The target is the plasmid stabilization system protein ParE from Mucilaginibacter.

Target sequence: MIYEVIFRLKAEKDLEDIQDYYNKTLPILTDKFFLEFFGTMKFVEREPQLFQIRYQSIRIAPLYQFPYGIHYKEAKNKIIVYRVLHTKRYFK

Starting nanobody, numbered sequentially along the chain: EVQLVESGGGLVQAGGSLRLSCAASGFKYKPLLFYWYRQAPGKEREWVAAISSYGTTIYADSVKGRFTISRDNSKNTVYLQMNSLKPEDTAVYYCNVFARVKKRGFRNYWGQGTQVTVSS

Predicted starting complex, target first:
């Protein structure tokens, strides 16, 4: 079964901010971040319940090479991405 | 408006080669990632290859060593060179882009696909 991935507005803004941040720092990191982000989303789509629930039915899929996590919820055949946050900003 | 147009599909004998193209237009921002996906009859769509804006590539295990993804940023076009084709490579091949378009954040855009048929 293929999950539909939906980004909430705050998650889209998080991704925009991350892109802008790494482009100013070192643009190759932007490429590496989004390649890993995409790969991590593929894991979430295949096994949406793999990562533990951390708060309010939200699960966090951490990236390996970058200090970010994908905050998401699974609902029927959808994956809803709420935030993509730096690890120091998780439980705000 | 954003458009993705695949081309280069066709009928080829096993062991043969094809080169697919995906022309992208209408993007306000340079696409971050280009993908090739494929869907065989009666199967779910599966990822094949990806290339980043700086040329970093990754491949599905089933195509490593046989397929090569590349891009021409001046033409905003991505290619998939498919060598040593097998009947199981028969599918509709889709171009997909994950890009920042308009002020509404990131979107996945899909082309209409191009048919590849590999005869034994």
């Amino acid at each position: 079964m293929i999950y539909e991935v939906i980004f909430r507005l705050k998650a889209e803004k998080d991704l925009e901010d991350i892109q802008d941040y790494y482009n100013k720092t070192l643009p190759i990191l932007t490429d590496k971040f989004f390649l890993e982000f995409f790969g991590t989303m593929k894991f979430v789509e295949r096994e949406p319940q793999l990562f533990q629930i951390r708060y309010q039915s939200i699960r966090i899929a951490p990236l390996y090479q970058f200090p970010y996590g994908i905050h998401y919820k699974e609902a029927k055949n959808k994956i809803i991405v709420y935030r993509v946050l730096h690890t120091k900003r998780y439980f705000k | 408006e954003v458009q993705l147009v695949e081309s280069g599909g066709g009928l080829v004998q096993a062991g043969g080669s094809l080169r697919l193209s995906c022309a992208a237009s209408g993007f306000k921002y340079k696409p971050l990632l280009f993908y090739w996906y494929r869907q065989a009859p009666g199967k779910e769509r599966e990822w094949v290859a990806a290339i980043s804006s700086y040329g970093t590539t990754i491949y599905a295990d089933s195509v490593k060593g046989r397929f090569t993804i590349s891009r021409d940023n001046s033409k905003n076009t991505v290619y998939l060179q498919m060598n040593s084709l097998k009947p199981e490579d028969t599918a509709v091949y889709y171009c997909n882009v994950f890009a920042r378009v308009k002020k509404r954040g990131f979107r996945n855009y899909w082309g209409q696909g191009t048919q590849v048929t590999v005869s034994s």

All structures and outcomes here are computed, with the effect of each substitution inferred from how a predictive model rates the interface.

Round 1 makes Arg100→Asn in the binder's CDR3. The starting design has no reliable placement on the target, so the arginine has no assignable contacts. The substitution is predicted to weaken binding, and the starting design remains the current lead. The variant is also unplaced, leaving no structural explanation for the cost of a shorter, uncharged side chain.

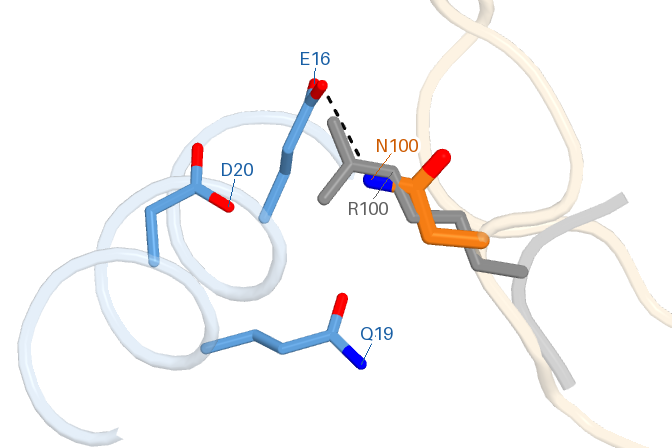
Arg100→Asn near target Glu16, Gln19 and Asp20, with the old side chain in gray, the new one in orange and target residues in blue. The close-ups each come from a single predicted structure, whose polar contacts are dashed; the discussion ignores those that don't recur across predictions.

Round 2 pairs Leu32→Gln in CDR1 with Thr56→Val in CDR2, neither original residue having known partners. The prediction is about level with the current lead, which stays. Making one site more polar and the other less so still yields no dependable pose.

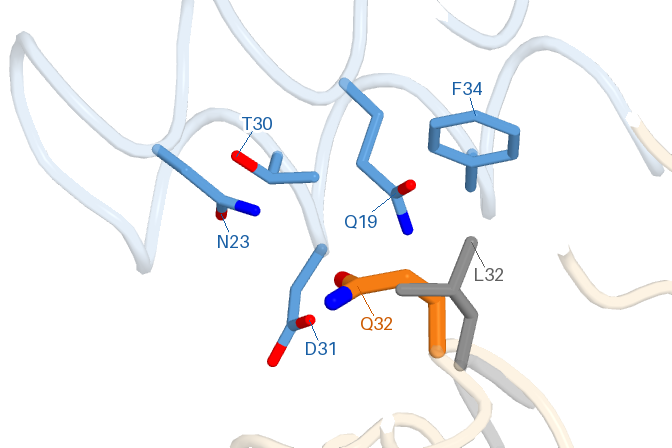
Leu32→Gln with target Gln19, Asn23, Thr30, Asp31 and Phe34.

Round 3 replaces two aromatics of undefined contacts, through Tyr35→Arg in CDR1 and Phe106→Leu in CDR3. This variant comes out behind in the prediction and is dropped. Its placement is uncertain too, and the two effects cannot be separated.

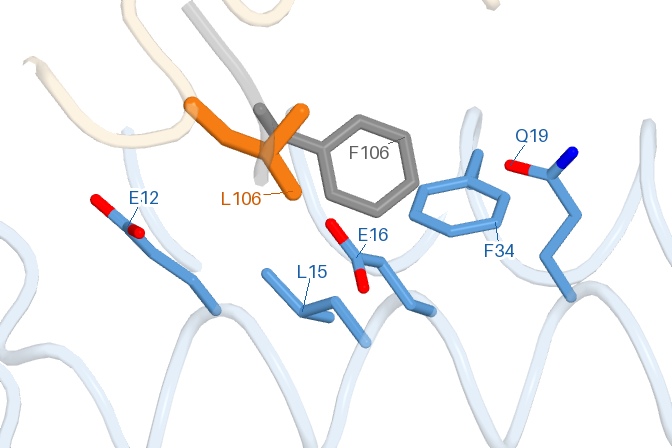
Phe106→Leu with target Glu12, Leu15, Glu16, Gln19 and Phe34.

Round 4 tests Leu32→Ile alone, again with no established contacts for the leucine. Predicted binding is essentially unchanged, and the substitution is not kept. Moving the side chain's branch point leaves the pose unresolved.

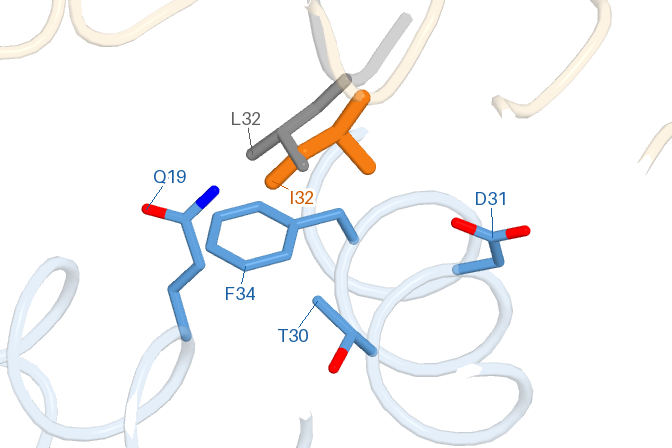
Leu32→Ile with target Gln19, Thr30, Asp31 and Phe34.

Round 5 combines Ser52→Gly in CDR2 with Asn108→Glu in CDR3, both at positions without defined partners. The pair is predicted to strengthen binding greatly and becomes the current lead. The binder now adopts a well-defined pose, in which Glu108 lies against target Phe38 and forms a salt bridge with target Lys42, while Gly52 just grazes target Asp31. The charge pair may anchor CDR3, and glycine may give CDR2 room to approach, but neither can be credited alone.

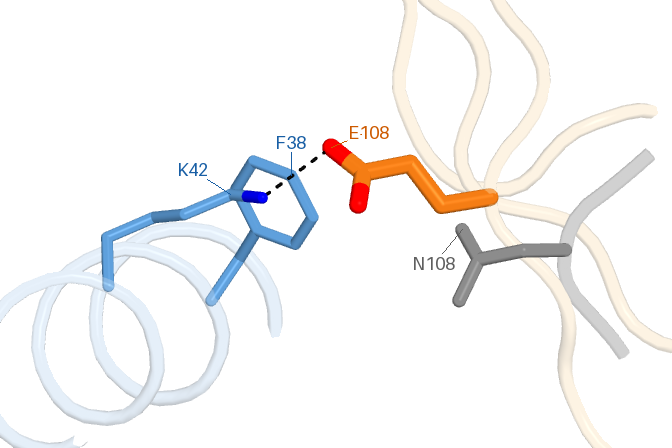
Asn108→Glu with target Phe38 and Lys42.

Round 6 makes Arg104→Val in CDR3, where the arginine rests against target Glu12. The variant comes out ahead in the prediction and is carried forward. Valine hardly reaches Glu12, but binder Phe106 gains a backbone hydrogen bond to that residue and a contact with target Phe34, and binder Phe98 meets target Phe37. The benefit is probably indirect, with the loop settling so that its aromatics fit better.

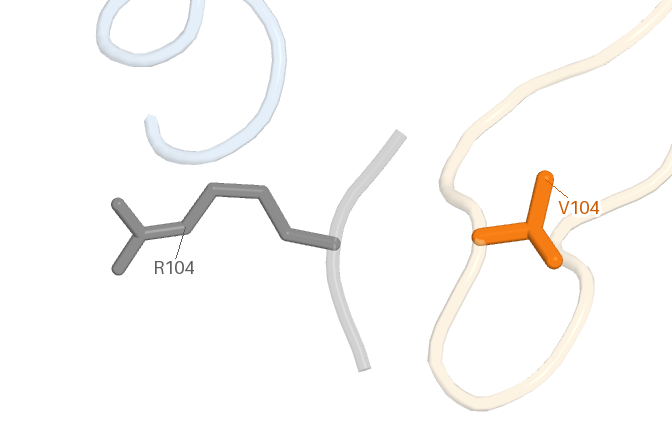
Arg104→Val, with the old binder superimposed on the new pose and no target residue near enough to draw.

Round 7 introduces Gly52→Arg and Arg100→Tyr. The glycine only brushes target Asp31, whereas Arg100 lies along target Glu16, forms salt bridges with Glu16 and Asp20, and hydrogen-bonds to Gln19. Predicted binding weakens sharply, so the current lead stands. The binder no longer has a reliable pose. Tyrosine cannot replace the charge pairing with this acidic helical surface, and an arginine at 52 may crowd CDR2; either or both could be responsible.

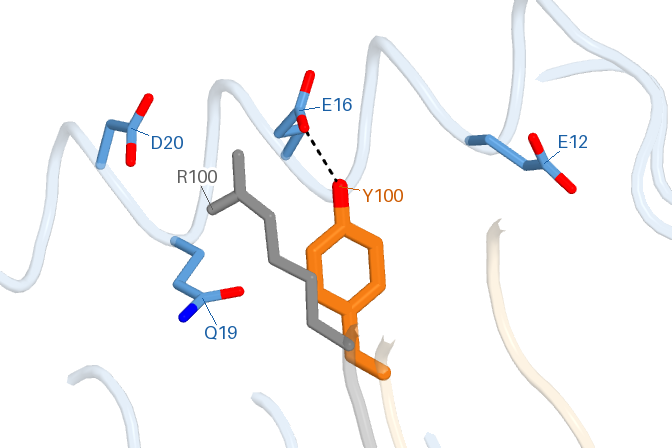
Arg100→Tyr with target Glu12, Glu16, Gln19 and Asp20.

Round 8 makes Phe106→Tyr. The phenylalanine nestles among target Phe7, Leu15, Glu16 and Phe34, with its backbone hydrogen-bonded to Glu12. The variant falls far behind in the prediction and is discarded. Tyrosine retains only Leu15 of these partners and hydrogen-bonds to target Gln19. Binder Leu32, Tyr35 and Phe98 lose contact with target Gln19, Phe38 and Phe34, respectively, and new contacts elsewhere, including a hydrogen bond from binder Tyr37 to target Lys42, do not compensate. The added hydroxyl probably fits poorly in this largely nonpolar site and shifts the surrounding interface.

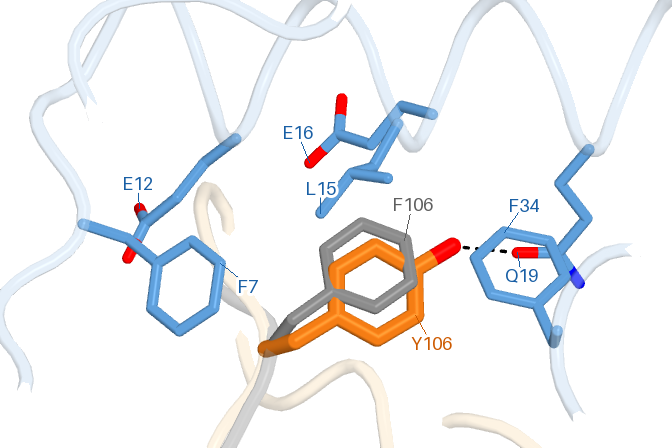
Phe106→Tyr with target Phe7, Glu12, Leu15, Glu16, Gln19 and Phe34.

Round 9 joins Lys28→Thr in CDR1 to Ser53→Leu in CDR2. The lysine has no consistent target contact, and the serine makes a backbone hydrogen bond to target Asp31. Together the substitutions are predicted to strengthen binding, and both enter the current lead. Thr28 likewise has no consistent partner, Leu53 keeps the backbone bond, and binder Trp110 loses its contact with target Met1. These contacts do not explain the gain.

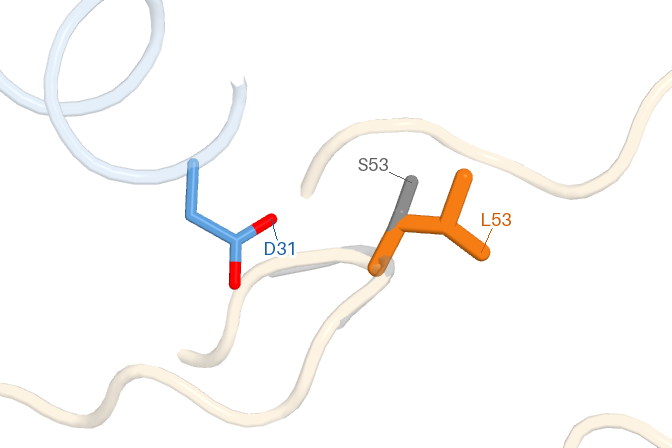
Ser53→Leu with target Asp31.

Round 10 tries Leu53→His, at a residue that engages target Asp31 through its backbone. Histidine comes out behind in the prediction, and leucine stays. The backbone bond persists, so the side chain appears to matter in a way the contacts do not reveal.

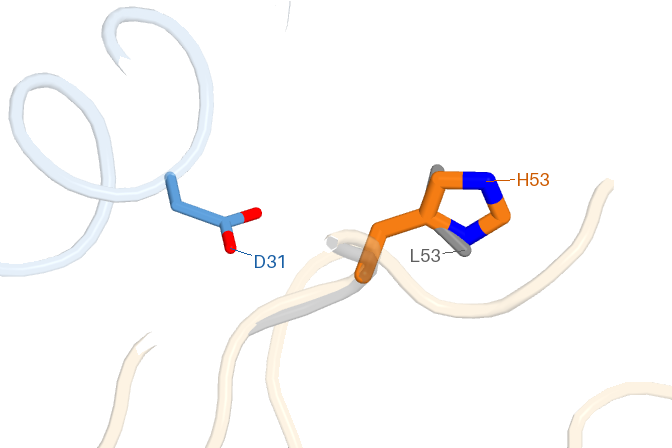
Leu53→His with target Asp31.

Round 11 makes Tyr54→Ser in CDR2. The tyrosine hydrogen-bonds to target Asn23, lies across Pro27, Thr30 and Asp31, and makes a backbone hydrogen bond to Asp31. The prediction shows little difference, and the current lead keeps tyrosine. Serine preserves only the backbone bond, while binder Phe98 gains a contact with target Phe7. The ring's contacts therefore seem dispensable, or are offset by that gain.

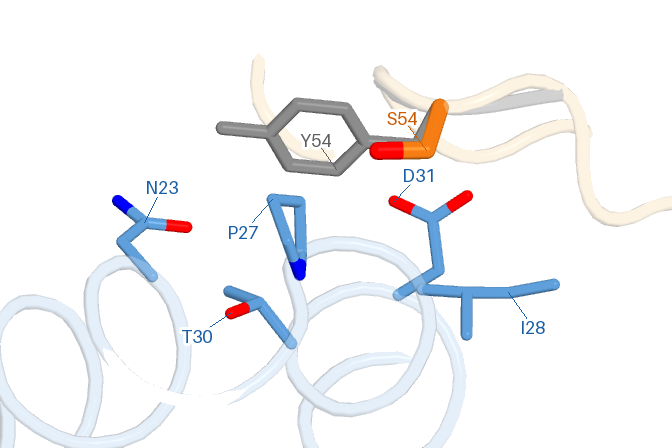
Tyr54→Ser with target Asn23, Pro27, Ile28, Thr30 and Asp31.

Round 12 combines Phe106→Leu with Glu108→Lys. In the current lead, Phe106 contacts target Leu15, Glu16 and Phe34 and bonds to Glu12 through its backbone. Glu108 touches target Phe38 and pairs with Lys42, though it sits near the similarly charged Glu45. The combination is predicted to weaken binding severely and is rejected. Leu106 keeps the backbone bond but lies against target Phe7 and Glu12 instead, and Lys108 trades its predecessor's contacts for a salt bridge with Glu45. Binder Tyr37 gains a hydrogen bond to target Lys42, but binder Tyr35 separates from target Phe38, and binder Phe98 from target Phe34 and Phe37. The loosened aromatic cluster is a likely cause, although each substitution's share is unknown.

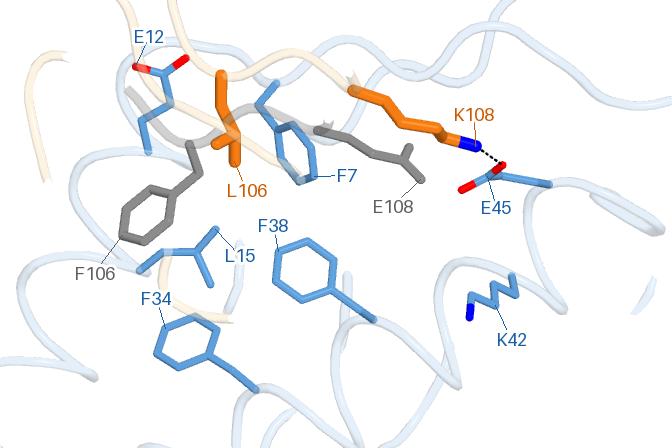
Phe106→Leu and Glu108→Lys with target Phe7, Glu12, Leu15, Phe34, Phe38, Lys42 and Glu45.

Round 13 makes Asn96→Leu and Glu108→Phe in CDR3. Asn96 only skims target Phe38, while Glu108 rests on that ring and pairs with target Lys42. The variant comes out behind in the prediction and is not retained. Both new side chains contact Phe38, and the like-charge approach to target Glu45 disappears along with the salt bridge. Extra hydrophobic contact seems not to repay the lost pairing, though Leu96 may carry a cost of its own.

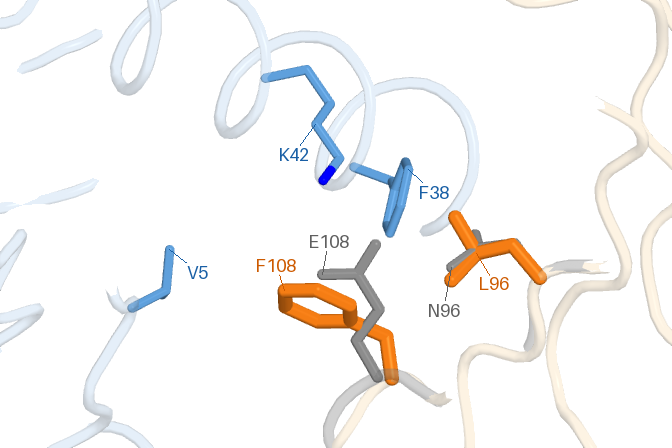
Glu108→Phe and Asn96→Leu with target Val5, Phe38 and Lys42.

Round 14 pairs Ala50→Ser with Tyr54→Phe in CDR2. The alanine makes glancing contact with target Leu35, and the tyrosine spans target Pro27, Thr30 and Asp31 and hydrogen-bonds to Asn23. Predicted binding weakens, leaving the current lead in place. Ser50 remains at the edge of Leu35, while Phe54 adds a contact with target Ile28 and loses the Asn23 bond. Serine at 54 gave up that bond without a clear penalty, so a polar group beside Leu35 or a repositioned ring is the more plausible cause.

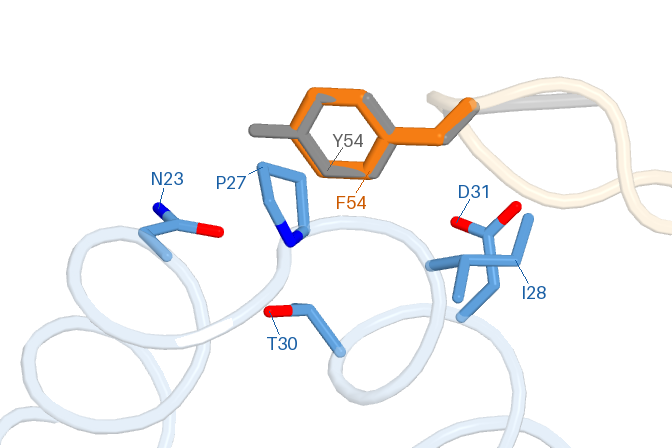
Tyr54→Phe with target Asn23, Pro27, Ile28, Thr30 and Asp31.

Round 15 brings together Leu32→Ile and Phe106→Tyr. Leu32 contacts target Gln19 and Phe34, and Phe106 lies against target Leu15, Glu16 and Phe34. The prediction puts the pair far behind, and neither is kept. Ile32 holds its partners and adds target Thr30, while Tyr106 keeps Leu15 and the backbone bond to Glu12 but exchanges Glu16 and Phe34 for Phe7 and Phe38. Binder Tyr35 again loses target Phe38, and binder Phe98 moves from target Phe34 and Phe37 toward Lys42. The resemblance to round 8 makes the tyrosine the probable cause.

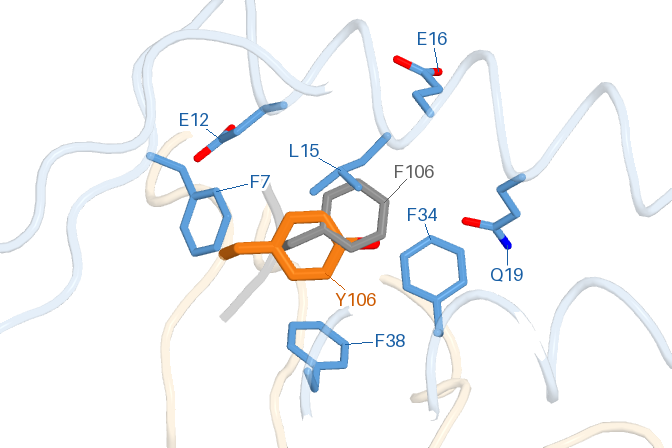
Phe106→Tyr with target Phe7, Glu12, Leu15, Glu16, Gln19, Phe34 and Phe38.

Round 16 combines Leu32→Ile with Gly52→Ala. The leucine sits against target Gln19 and Phe34, and the glycine lightly touches target Asp31. Predicted binding holds roughly steady, and the current lead is retained. Ile32 keeps only Phe34, while Ala52 makes closer contact with target Asp31 and reaches Leu35. Both conservative changes appear tolerated, unless opposing effects cancel.

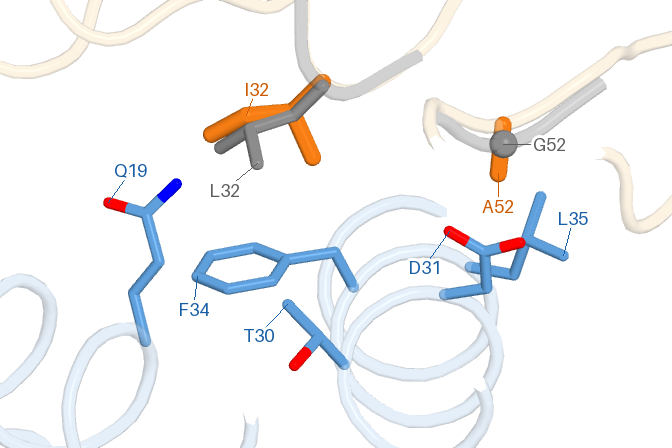
Leu32→Ile and Gly52→Ala with target Gln19, Thr30, Asp31, Phe34 and Leu35.

The best design overall is that of round 9, carrying Lys28→Thr, Ser52→Gly, Ser53→Leu, Arg104→Val and Asn108→Glu. It has a confidently modelled interface and comes out far ahead of the start in the prediction.

Final sequence: EVQLVESGGGLVQAGGSLRLSCAASGFTYKPLLFYWYRQAPGKEREWVAAIGLYGTTIYADSVKGRFTISRDNSKNTVYLQMNSLKPEDTAVYYCNVFARVKKVGFREYWGQGTQVTVSS

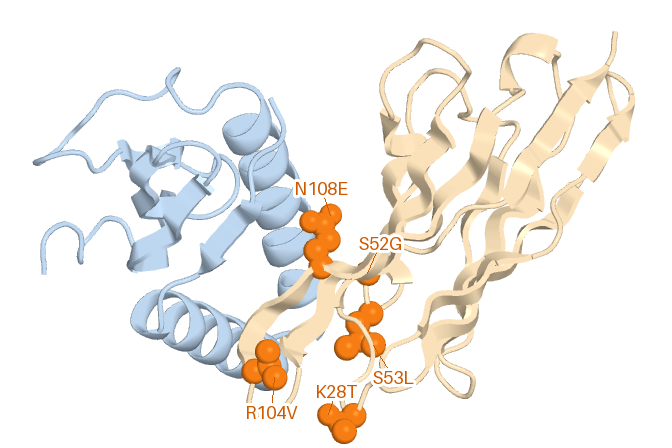
The complete final complex, with the target in pale blue, the binder in pale orange and side chains that differ from the start as orange spheres.

Against this target, the predictions favor a hydrophobic center with matched charges on either side. Binder Leu32, Leu33, Tyr35, Ile58, Phe98 and Phe106 cover the helical surface formed by target Leu15, Phe34, Leu35, Phe37 and Phe38. On one side, positive Arg100 meets target Glu16 and Asp20, and Arg107 meets Glu12. On the other, negative Glu108 meets target Lys42. Binder residues 53 to 56 hold target Asp31 through backbone hydrogen bonds.

The predictions also favor a small residue at binder position 52, leucine over histidine at 53 and valine over arginine at 104, while positions 32 and 54 appear more tolerant. The clearest substitution to avoid is tyrosine at 106. Every variant that replaces Phe106, Arg100 or Glu108 comes out behind in the prediction, though mostly alongside a second change, and new polar or hydrophobic contacts do not make up the loss.